Mutating a nanobody against the small subunit of nitrite reductase

The target was the small subunit of nitrite reductase (NAD(P)H) from Pseudomonadota: MTEWVKVCSKSELPDDSGVGALVHGHQIALFYQAELDRVFAIDNHDPVMDANVICHGIIGDLKGQWVVASPLLKQHYNLETGQCLEKSELRLRVWPVRVCQDQIEVQWAGA

The starting nanobody, numbered sequentially along its chain, was: QVQLQESGGGLVQAGGSLRLSCAASGNESELNIMGWYRQAPGKEREFVAAIRIRGKTKYADSVKGRFTISRDNAKNTVYLQMNSLKPEDTAVYYCASIIGYYWGQGTQVTVSS

Computed backbone of the complex, before any changes:
Amino acid sequence: MTEWVKVCSKSELPDDSGVGALVHGHQIALFYQAELDRVFAIDNHDPVMDANVICHGIIGDLKGQWVVASPLLKQHYNLETGQCLEKSELRLRVWPVRVCQDQIEVQWAGA
Amino acid sequence: QVQLQESGGGLVQAGGSLRLSCAASGNESELNIMGWYRQAPGKEREFVAAIRIRGKTKYADSVKGRFTISRDNAKNTVYLQMNSLKPEDTAVYYCASIIGYYWGQGTQVTVSS
């Protein structure tokens, strides 16, 4: 039904910085938040900037939401839902992610 | 709901130092990540430095080792200590609430050769 795809080791994720990864031809931005010990996976393509740049964003907590601020601080996307905070019609794809024996895995639904 | 006021800009000779300040007021939940951006004439605004409320910092490569960002959480004030200034650092410097998406009005820094 779905598969977990190994992407990288947890040690390859800088605290609060993003890393771009290629999973089945799709660019995914991965972020590690050390205070929560959480990994987030979100589409690396920013439709507003029309470029694969989300991994260069800065993540943070905004009123109980974890968001990524896009490069040049133009948009914010919710890291759990992908919802753009500034433009309700925009939403980035997000993926379930887990840490398994120090390996980061993203759940890929196939198709 | 957040107001940001920069100060401390000015004219300085190359090799000199300046300290910028940014006083913040308003909703403290939107001040957790503060930073500085700059824009030189004819260029895009670029990232300079950021600091999280617990003190973790991030710097652009062009300023590492020369600039230091710090904050005083009791005063809701963020500082940028700029040392070893170069003419290439000439720009309007903006304080930002990065996650809250608020900007100050900017302060001019001019570094003469």
């Amino acid at each position: 039904m779905t598969e977990w795809v190994k992407v990288c080791s947890k040690s390859e994720l800088p605290d609060d910085s993003g890393v771009g990864a290629l999973v089945h031809g799709h660019q995914i931005a991965l972020f590690y938040q050390a205070e929560l010990d959480r990994v987030f996976a979100i589409d690396n393509h920013d439709p507003v900037m029309d470029a694969n740049v989300i991994c260069h964003g800065i993540i943070g907590d905004l009123k109980g939401q974890w968001v990524v601020a896009s490069p040049l601080l133009k948009q914010h996307y919710n890291l759990e839902t992908g919802q753009c905070l500034e433009k309700s019609e925009l939403r980035l794809r997000v993926w379930p992610v887990r840490v398994c024996q120090d390996q980061i895995e993203v759940q890929w639904a196939g198709a | 709901q957040v107001q940001l006021q920069e100060s401390g800009g000015g004219l300085v000779q190359a090799g000199g130092s300046l300290r910028l300040s940014c006083a913040a007021s308003g909703n403290e939940s939107e001040l957790n990540i503060m930073g500085w951006y700059r824009q030189a004439p004819g260029k895009e605004r670029e990232f300079v430095a950021a600091i999280r409320i617990r003190g973790k910092t991030k710097y652009a490569d062009s300023v590492k080792g020369r600039f230091t960002i710090s904050r005083d959480n009791a005063k809701n004030t963020v500082y940028l200590q700029m040392n070893s200034l170069k003419p290439e650092d000439t720009a309007v410097y903006y304080c930002a609430s990065i996650i809250g998406y608020y900007w100050g009005q900017g302060t001019q820094v001019t570094v003469s050769s």

All structures and binding outcomes described here were computed, not measured.

The first variant carried Arg52→Asn in the nanobody's CDR2 loop. The starting design had no reliable placement on the target, so Arg52 had no known partners. Computed binding went down, and the mutation was dropped. The variant could not be placed reliably either, leaving no contacts to explain the result.

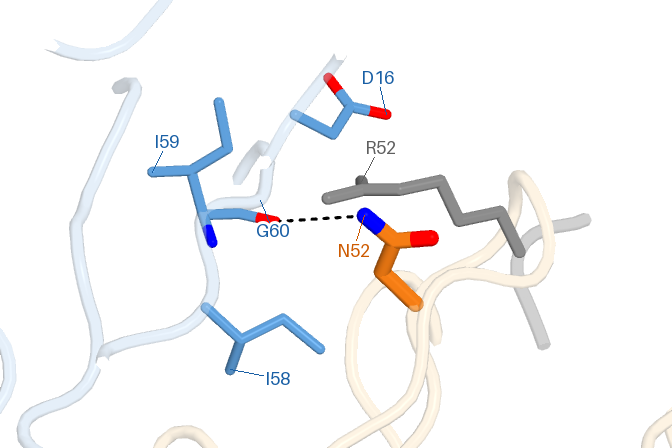
Arg52→Asn near target Asp16, Ile58, Ile59 and Gly60, with the old side chain gray, the new one orange and target residues blue. Throughout, dashed lines are the polar contacts of just the one model drawn; the description keeps to bonds found in a majority of the models.

Ile98→Thr put a smaller, more polar residue at a CDR3 position whose contacts were likewise unknown. It was predicted to diminish binding and was not kept. The placement remained uncertain and offered no explanation.

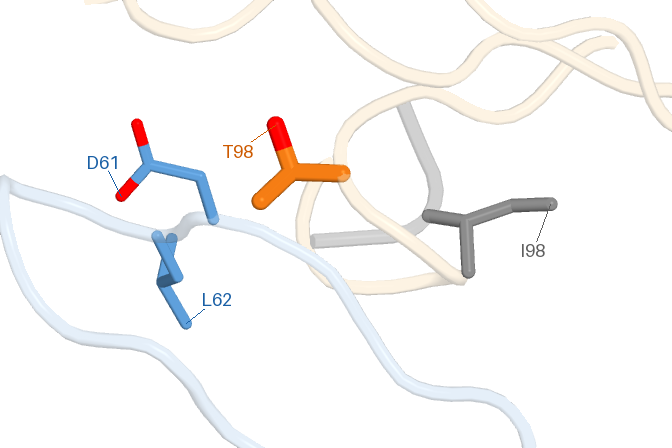
Ile98→Thr near target Asp61 and Leu62, with the old binder laid onto the new pose.

Glu30→Leu in CDR1 was then combined with Tyr101→Gly in CDR3, neither old residue having an established contact. The modelled interface improved greatly, and this became the best design so far. The nanobody now had a defined position, with Leu30 grazing target Leu62 and Gly101 lying at the edge of target Leu73 and His76. Removing a bulky ring may have let CDR3 approach, and leucine may have suited a nonpolar neighbor, but this variant could not separate the effects.

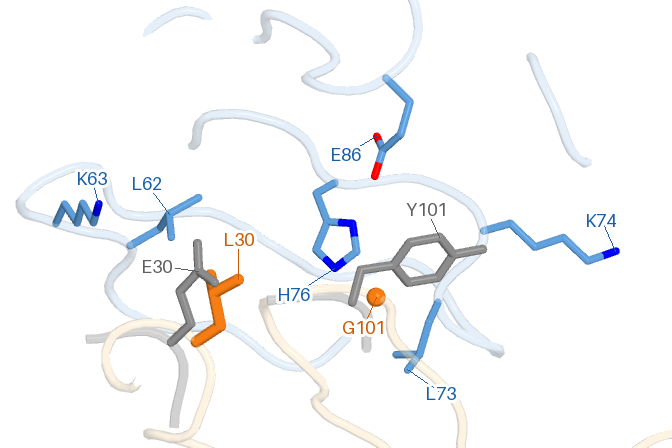
Tyr101→Gly and Glu30→Leu with target Leu62, Lys63, Leu73, Lys74, His76 and Glu86.

Asn32→Phe and Gly100→Tyr added aromatic rings to CDR1 and CDR3. Asn32 had lightly touched target Asp61, and Gly100 target His76. The modelled interaction got much weaker, and both mutations were discarded. Phe32 found no lasting partner, while Tyr100 lay against target Leu62 and Lys63. Contacts formed elsewhere, including a salt bridge from binder Glu44 to target Lys74, but binder Lys56 lost its salt bridge to target Asp16 and binder Tyr37 left target Leu72. The added bulk may have pushed the nanobody into a poorer fit.

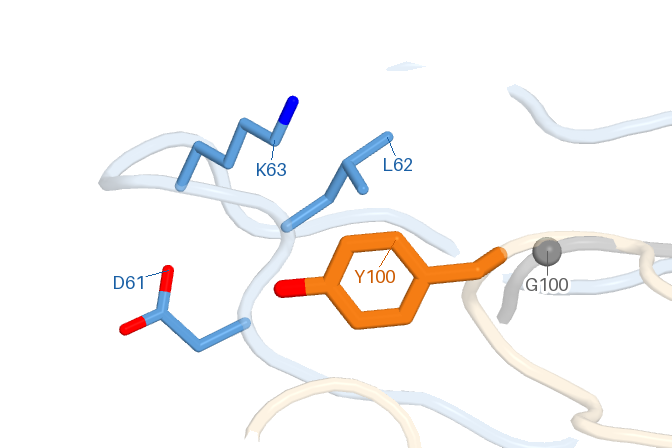
Gly100→Tyr with target Asp61, Leu62 and Lys63.

Ile99→Phe enlarged a CDR3 residue that rested on target Gly60, Leu62 and Val67 and made a backbone hydrogen bond to target His76. The variant was expected to be a weaker binder and was set aside. Phe99 spread further, reaching target Ile58, Ile59, Asp61 and Ala69, but the hydrogen bond disappeared and binder Tyr37 came away from target Leu72. The rigid ring probably gained its wider reach by displacing the loop's backbone.

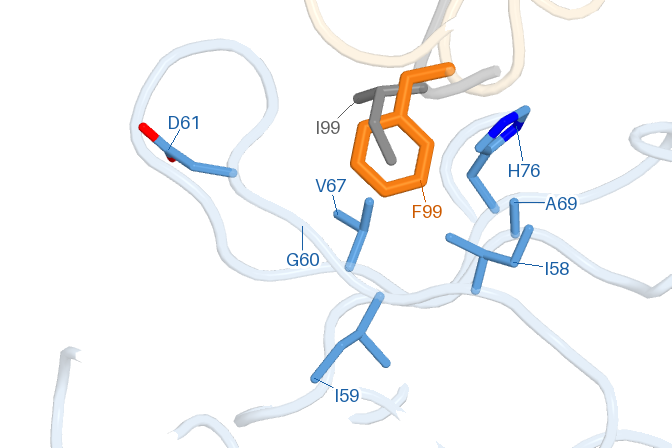
Ile99→Phe with target Ile58, Ile59, Gly60, Asp61, Val67, Ala69 and His76.

Gly101→Asp placed a charge where CDR3 had skimmed target Leu73 and His76. The modelled interface deteriorated, so glycine stayed. The nanobody shifted, leaving Asp101 just within reach of target Lys74. Binder Tyr37 moved from target Leu72 to Lys74, and binder Lys56 lost a salt bridge to target Asp15. Together with the earlier tyrosine, this suggested that position 101 had little room for a side chain.

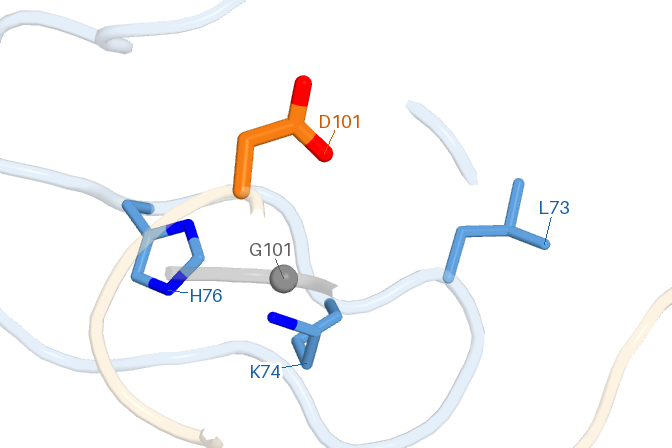
Gly101→Asp with target Leu73, Lys74 and His76.

The next variant paired Ile33→Pro in CDR1 with Arg52→Asn. In the best design so far, Ile33 packed against target Ile58, while Arg52 lay against target Asp16, formed a salt bridge with it and hydrogen-bonded to the backbone of target Ile59. Computed binding fell sharply, and the pair was rejected. No dependable complex emerged. Asparagine lacks arginine's charge and reach, and proline restricts the backbone, so either could have been responsible.

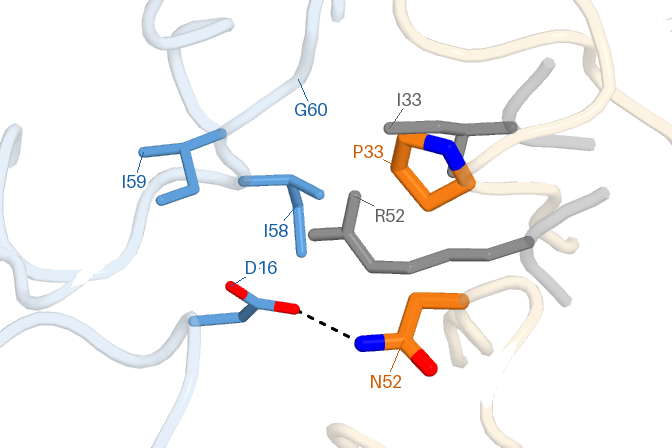
Arg52→Asn and Ile33→Pro with target Asp16, Ile58, Ile59 and Gly60.

Leu30→Phe was also tried with Arg52→Asn, altering both the light contact with target Leu62 and the links to target Asp16 and Ile59. This combination was predicted to diminish binding greatly and was not retained. The placement became uncertain, plausibly because the arginine's polar bonds were gone, although the ring's share was unknown.

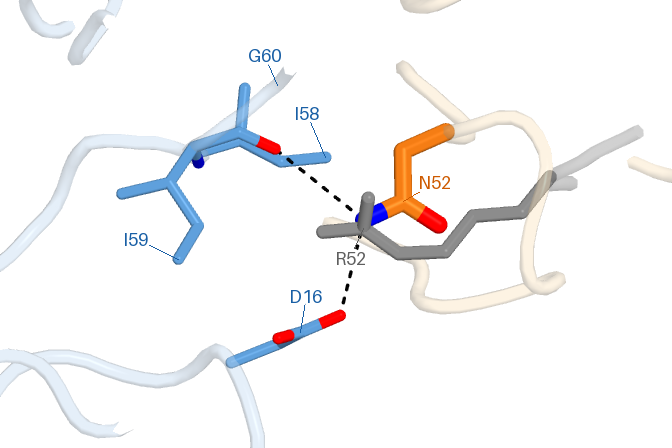
Arg52→Asn with target Asp16, Ile58, Ile59 and Gly60.

Arg52→Leu and Gly101→Asn replaced the partner of target Asp16 and Ile59 and the glycine beside target Leu73 and His76. The result was expected to be a far weaker binder, and neither mutation was kept. Its position could not be established. A leucine side chain can form neither salt bridges nor hydrogen bonds, and asparagine may have crowded CDR3.

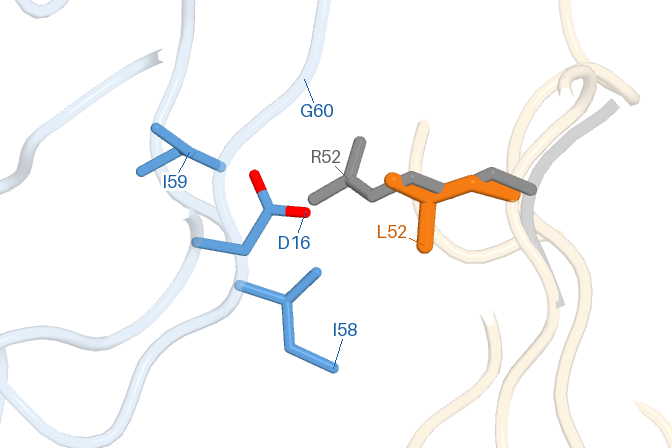
Arg52→Leu with target Asp16, Ile58, Ile59 and Gly60, the variant laid onto the earlier design's pose.

Ile33→Phe and Ile99→Ser changed the residue on target Ile58 and the one on target Gly60, Leu62 and Val67. The modelled interface deteriorated severely, so both isoleucines remained. The variant had no trustworthy placement. Serine would leave a nonpolar patch poorly covered, and phenylalanine might have been too large at position 33.

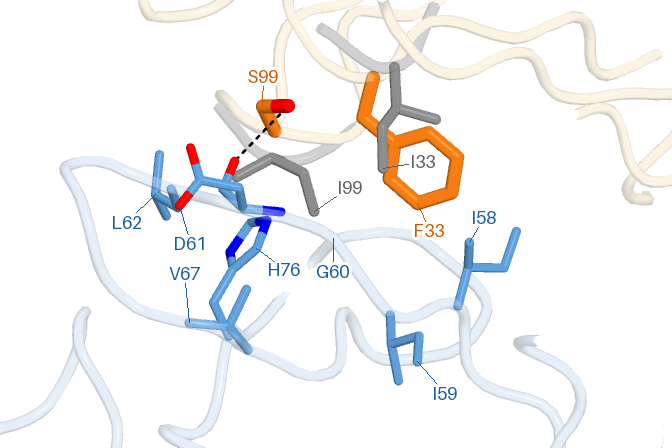
Ile99→Ser and Ile33→Phe with target Ile58, Ile59, Gly60, Asp61, Leu62, Val67 and His76.

Within CDR2, Arg52→Asn was joined by Ile53→Ser. Arg52 held target Asp16 and Ile59, whereas Ile53 had no consistent partner. Computed binding went down steeply, and the variant was abandoned. With no reliable complex to inspect, the missing arginine was the likelier cause, though Ile53 might have supported the loop's shape.

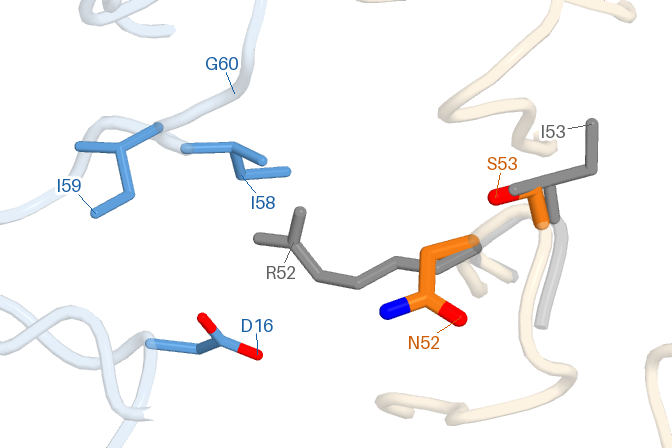
Arg52→Asn and Ile53→Ser with target Asp16, Ile58, Ile59 and Gly60, the variant laid onto the earlier design's pose.

Ser29→His in CDR1 came with Lys58→Met in CDR2. Ser29 had rested against target Lys63, and binder Lys58 had brushed target Ile58. The pair was predicted to boost binding and gave the new best design so far. His29 still lay on target Lys63, and Met58 lightly touched target Ser17 and Ile58. Elsewhere, binder Phe47 gained packing against target Ile58, binder Lys56 against target Asp15, and binder Trp103 against target Leu72. An uncharged side chain beside target Ile58 may have allowed closer seating, but neither mutation was tested alone.

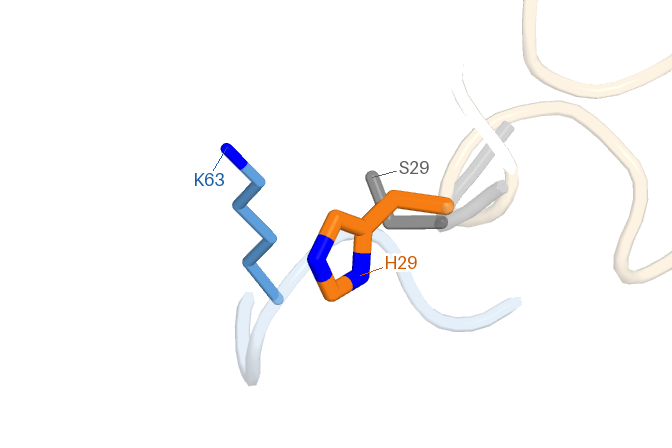
Ser29→His with target Lys63.

His29→Ser and Leu30→Glu restored the original CDR1, replacing the residues on target Lys63 and beside target Leu62. The modelled interaction got weaker, so His29 and Leu30 were retained. Ser29 and Glu30 only skimmed those target residues, and binder Lys56 lost its packing on target Asp15. At least one of the replaced residues evidently helped. The complex nevertheless held with Glu30, hinting that Gly101 had mattered more in first establishing it.

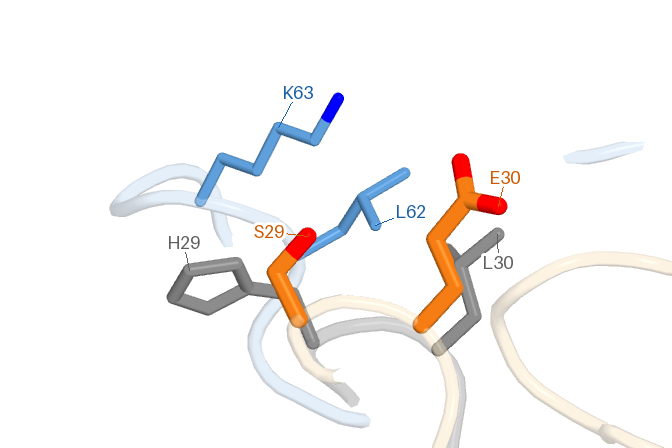
His29→Ser and Leu30→Glu with target Leu62 and Lys63.

Ile99→Asn acted alone on the residue that covered target Gly60, Leu62 and Val67 and bonded through its backbone to target His76. The modelled interface deteriorated greatly, and the mutation was discarded. The nanobody no longer had a defined position. Since asparagine is close to isoleucine in size, the likely cost was burying a polar amide against nonpolar surface.

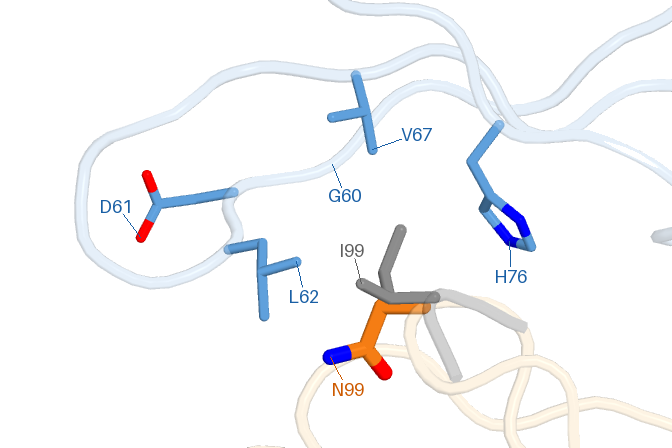
Ile99→Asn with target Gly60, Asp61, Leu62, Val67 and His76, the variant laid onto the earlier design's pose.

Ile33→Val shortened the side chain on target Ile58, while Ile99→Tyr enlarged the one on target Gly60, Leu62 and Val67. A much weaker binder was expected from this pair, and it was dropped. Its placement was unresolved. Tyrosine may have repeated phenylalanine's poor fit while adding a polar hydroxyl, though lost packing at position 33 could also have contributed.

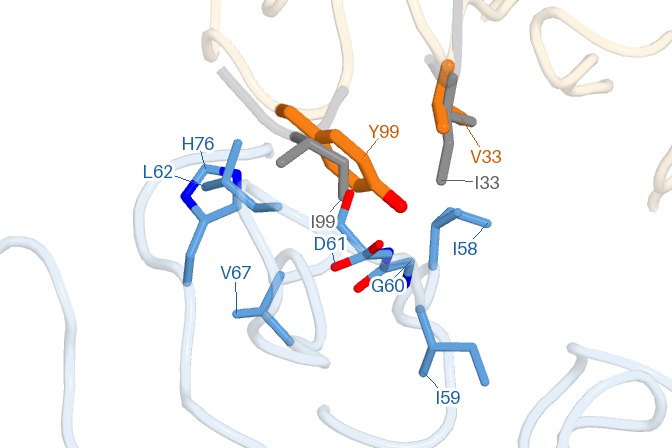
Ile99→Tyr and Ile33→Val with target Ile58, Ile59, Gly60, Asp61, Leu62, Val67 and His76.

His29→Ser and Arg52→Asn together replaced the residue on target Lys63 and the one bonded to target Asp16 and Ile59. Computed binding dropped a long way, and the best design so far stood. No reliable complex was found. Because complexes had formed with Ser29 before, losing the arginine was probably the main cause.

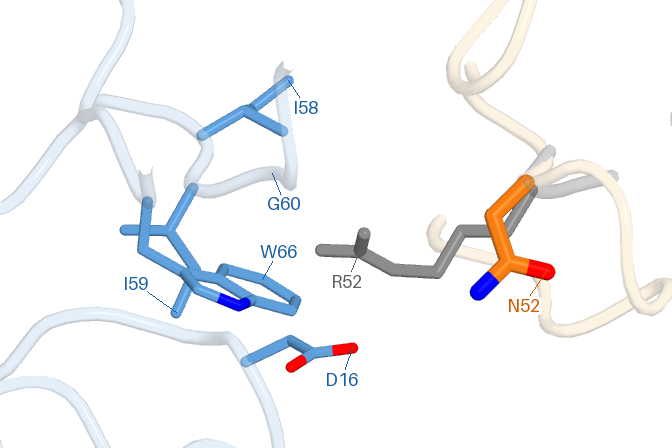
Arg52→Asn with target Asp16, Ile58, Ile59, Gly60 and Trp66, the variant laid onto the earlier design's pose.

Ile99→Met put an unbranched side chain where isoleucine met target Gly60, Leu62, Val67 and His76. The modelled interaction got stronger, making this the best design so far. Met99 kept the same packing partners and the backbone hydrogen bond to target His76, so the contacts alone did not explain the gain. Flexible, nonpolar methionine may have followed the surface more closely without disturbing the backbone.

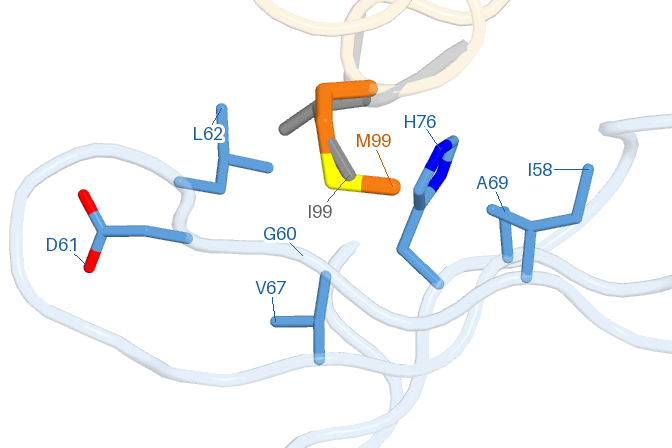
Ile99→Met with target Ile58, Gly60, Asp61, Leu62, Val67, Ala69 and His76.

Leu30→Phe, now on its own, enlarged the residue that grazed target Leu62. Computed binding was essentially unchanged, and leucine was kept. Phe30 packed against target Leu62, but binder Met99 lost its contact there, so one contact apparently replaced the other. This tolerance also pointed to Arg52→Asn as the cause of the earlier pair's decline.

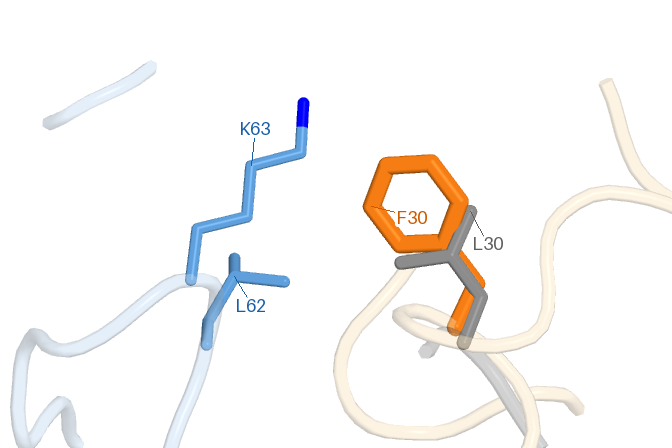
Leu30→Phe with target Leu62 and Lys63.

The best design overall carried Ser29→His, Glu30→Leu, Lys58→Met, Ile99→Met and Tyr101→Gly. It had a confidently modelled interface and was expected to be a far stronger binder than the starting nanobody.

Its sequence was: QVQLQESGGGLVQAGGSLRLSCAASGNEHLLNIMGWYRQAPGKEREFVAAIRIRGKTMYADSVKGRFTISRDNAKNTVYLQMNSLKPEDTAVYYCASIMGGYWGQGTQVTVSS

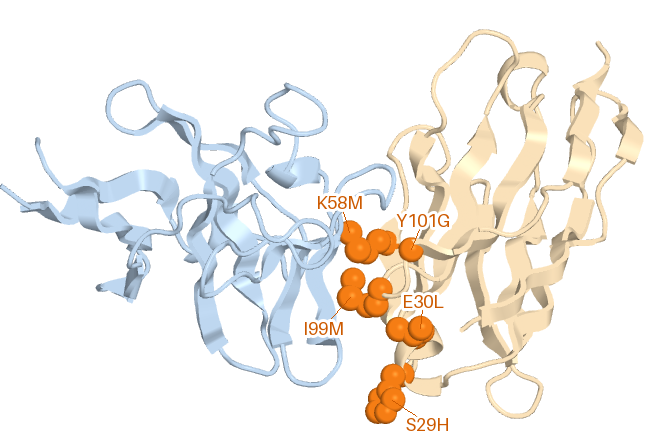
The whole final complex, with the target pale blue, the binder pale orange and the side chains that differ from the start as orange spheres.

For this target, the predictions favored a nonpolar center held by backbone hydrogen bonds. Binder position 99 did best with methionine, followed by isoleucine, covering target Gly60, Leu62 and Val67. Binder Ile33, Phe47 and Ile98 gathered around target Ile58, and the backbones of binder residues 98 and 99 bonded to target His76. In the framework, binder Tyr37, Arg45 and Trp103 covered target Leu72 and Leu73.

Toward the acidic loops, the predictions favored long, positively charged side chains. Binder Arg52 paired with target Asp16 and reached the backbone of target Ile59, and every variant lacking it fared worse. Binder Lys56 paired with target Asp15 and Asp16, and binder Arg54 with target Glu35, although neither was varied.

Glycine was preferred at binder position 101, and leucine or phenylalanine served equally at position 30. His29 and Met58 were favored as a pair. More tentatively, the predictions supported keeping Ile33, Gly100 and Asn32, which bonded to the backbone of target Asp61, as these were only changed in combination. They argued against polar or aromatic side chains at position 99, against losing Arg52, and against added bulk that gained contacts by displacing existing ones.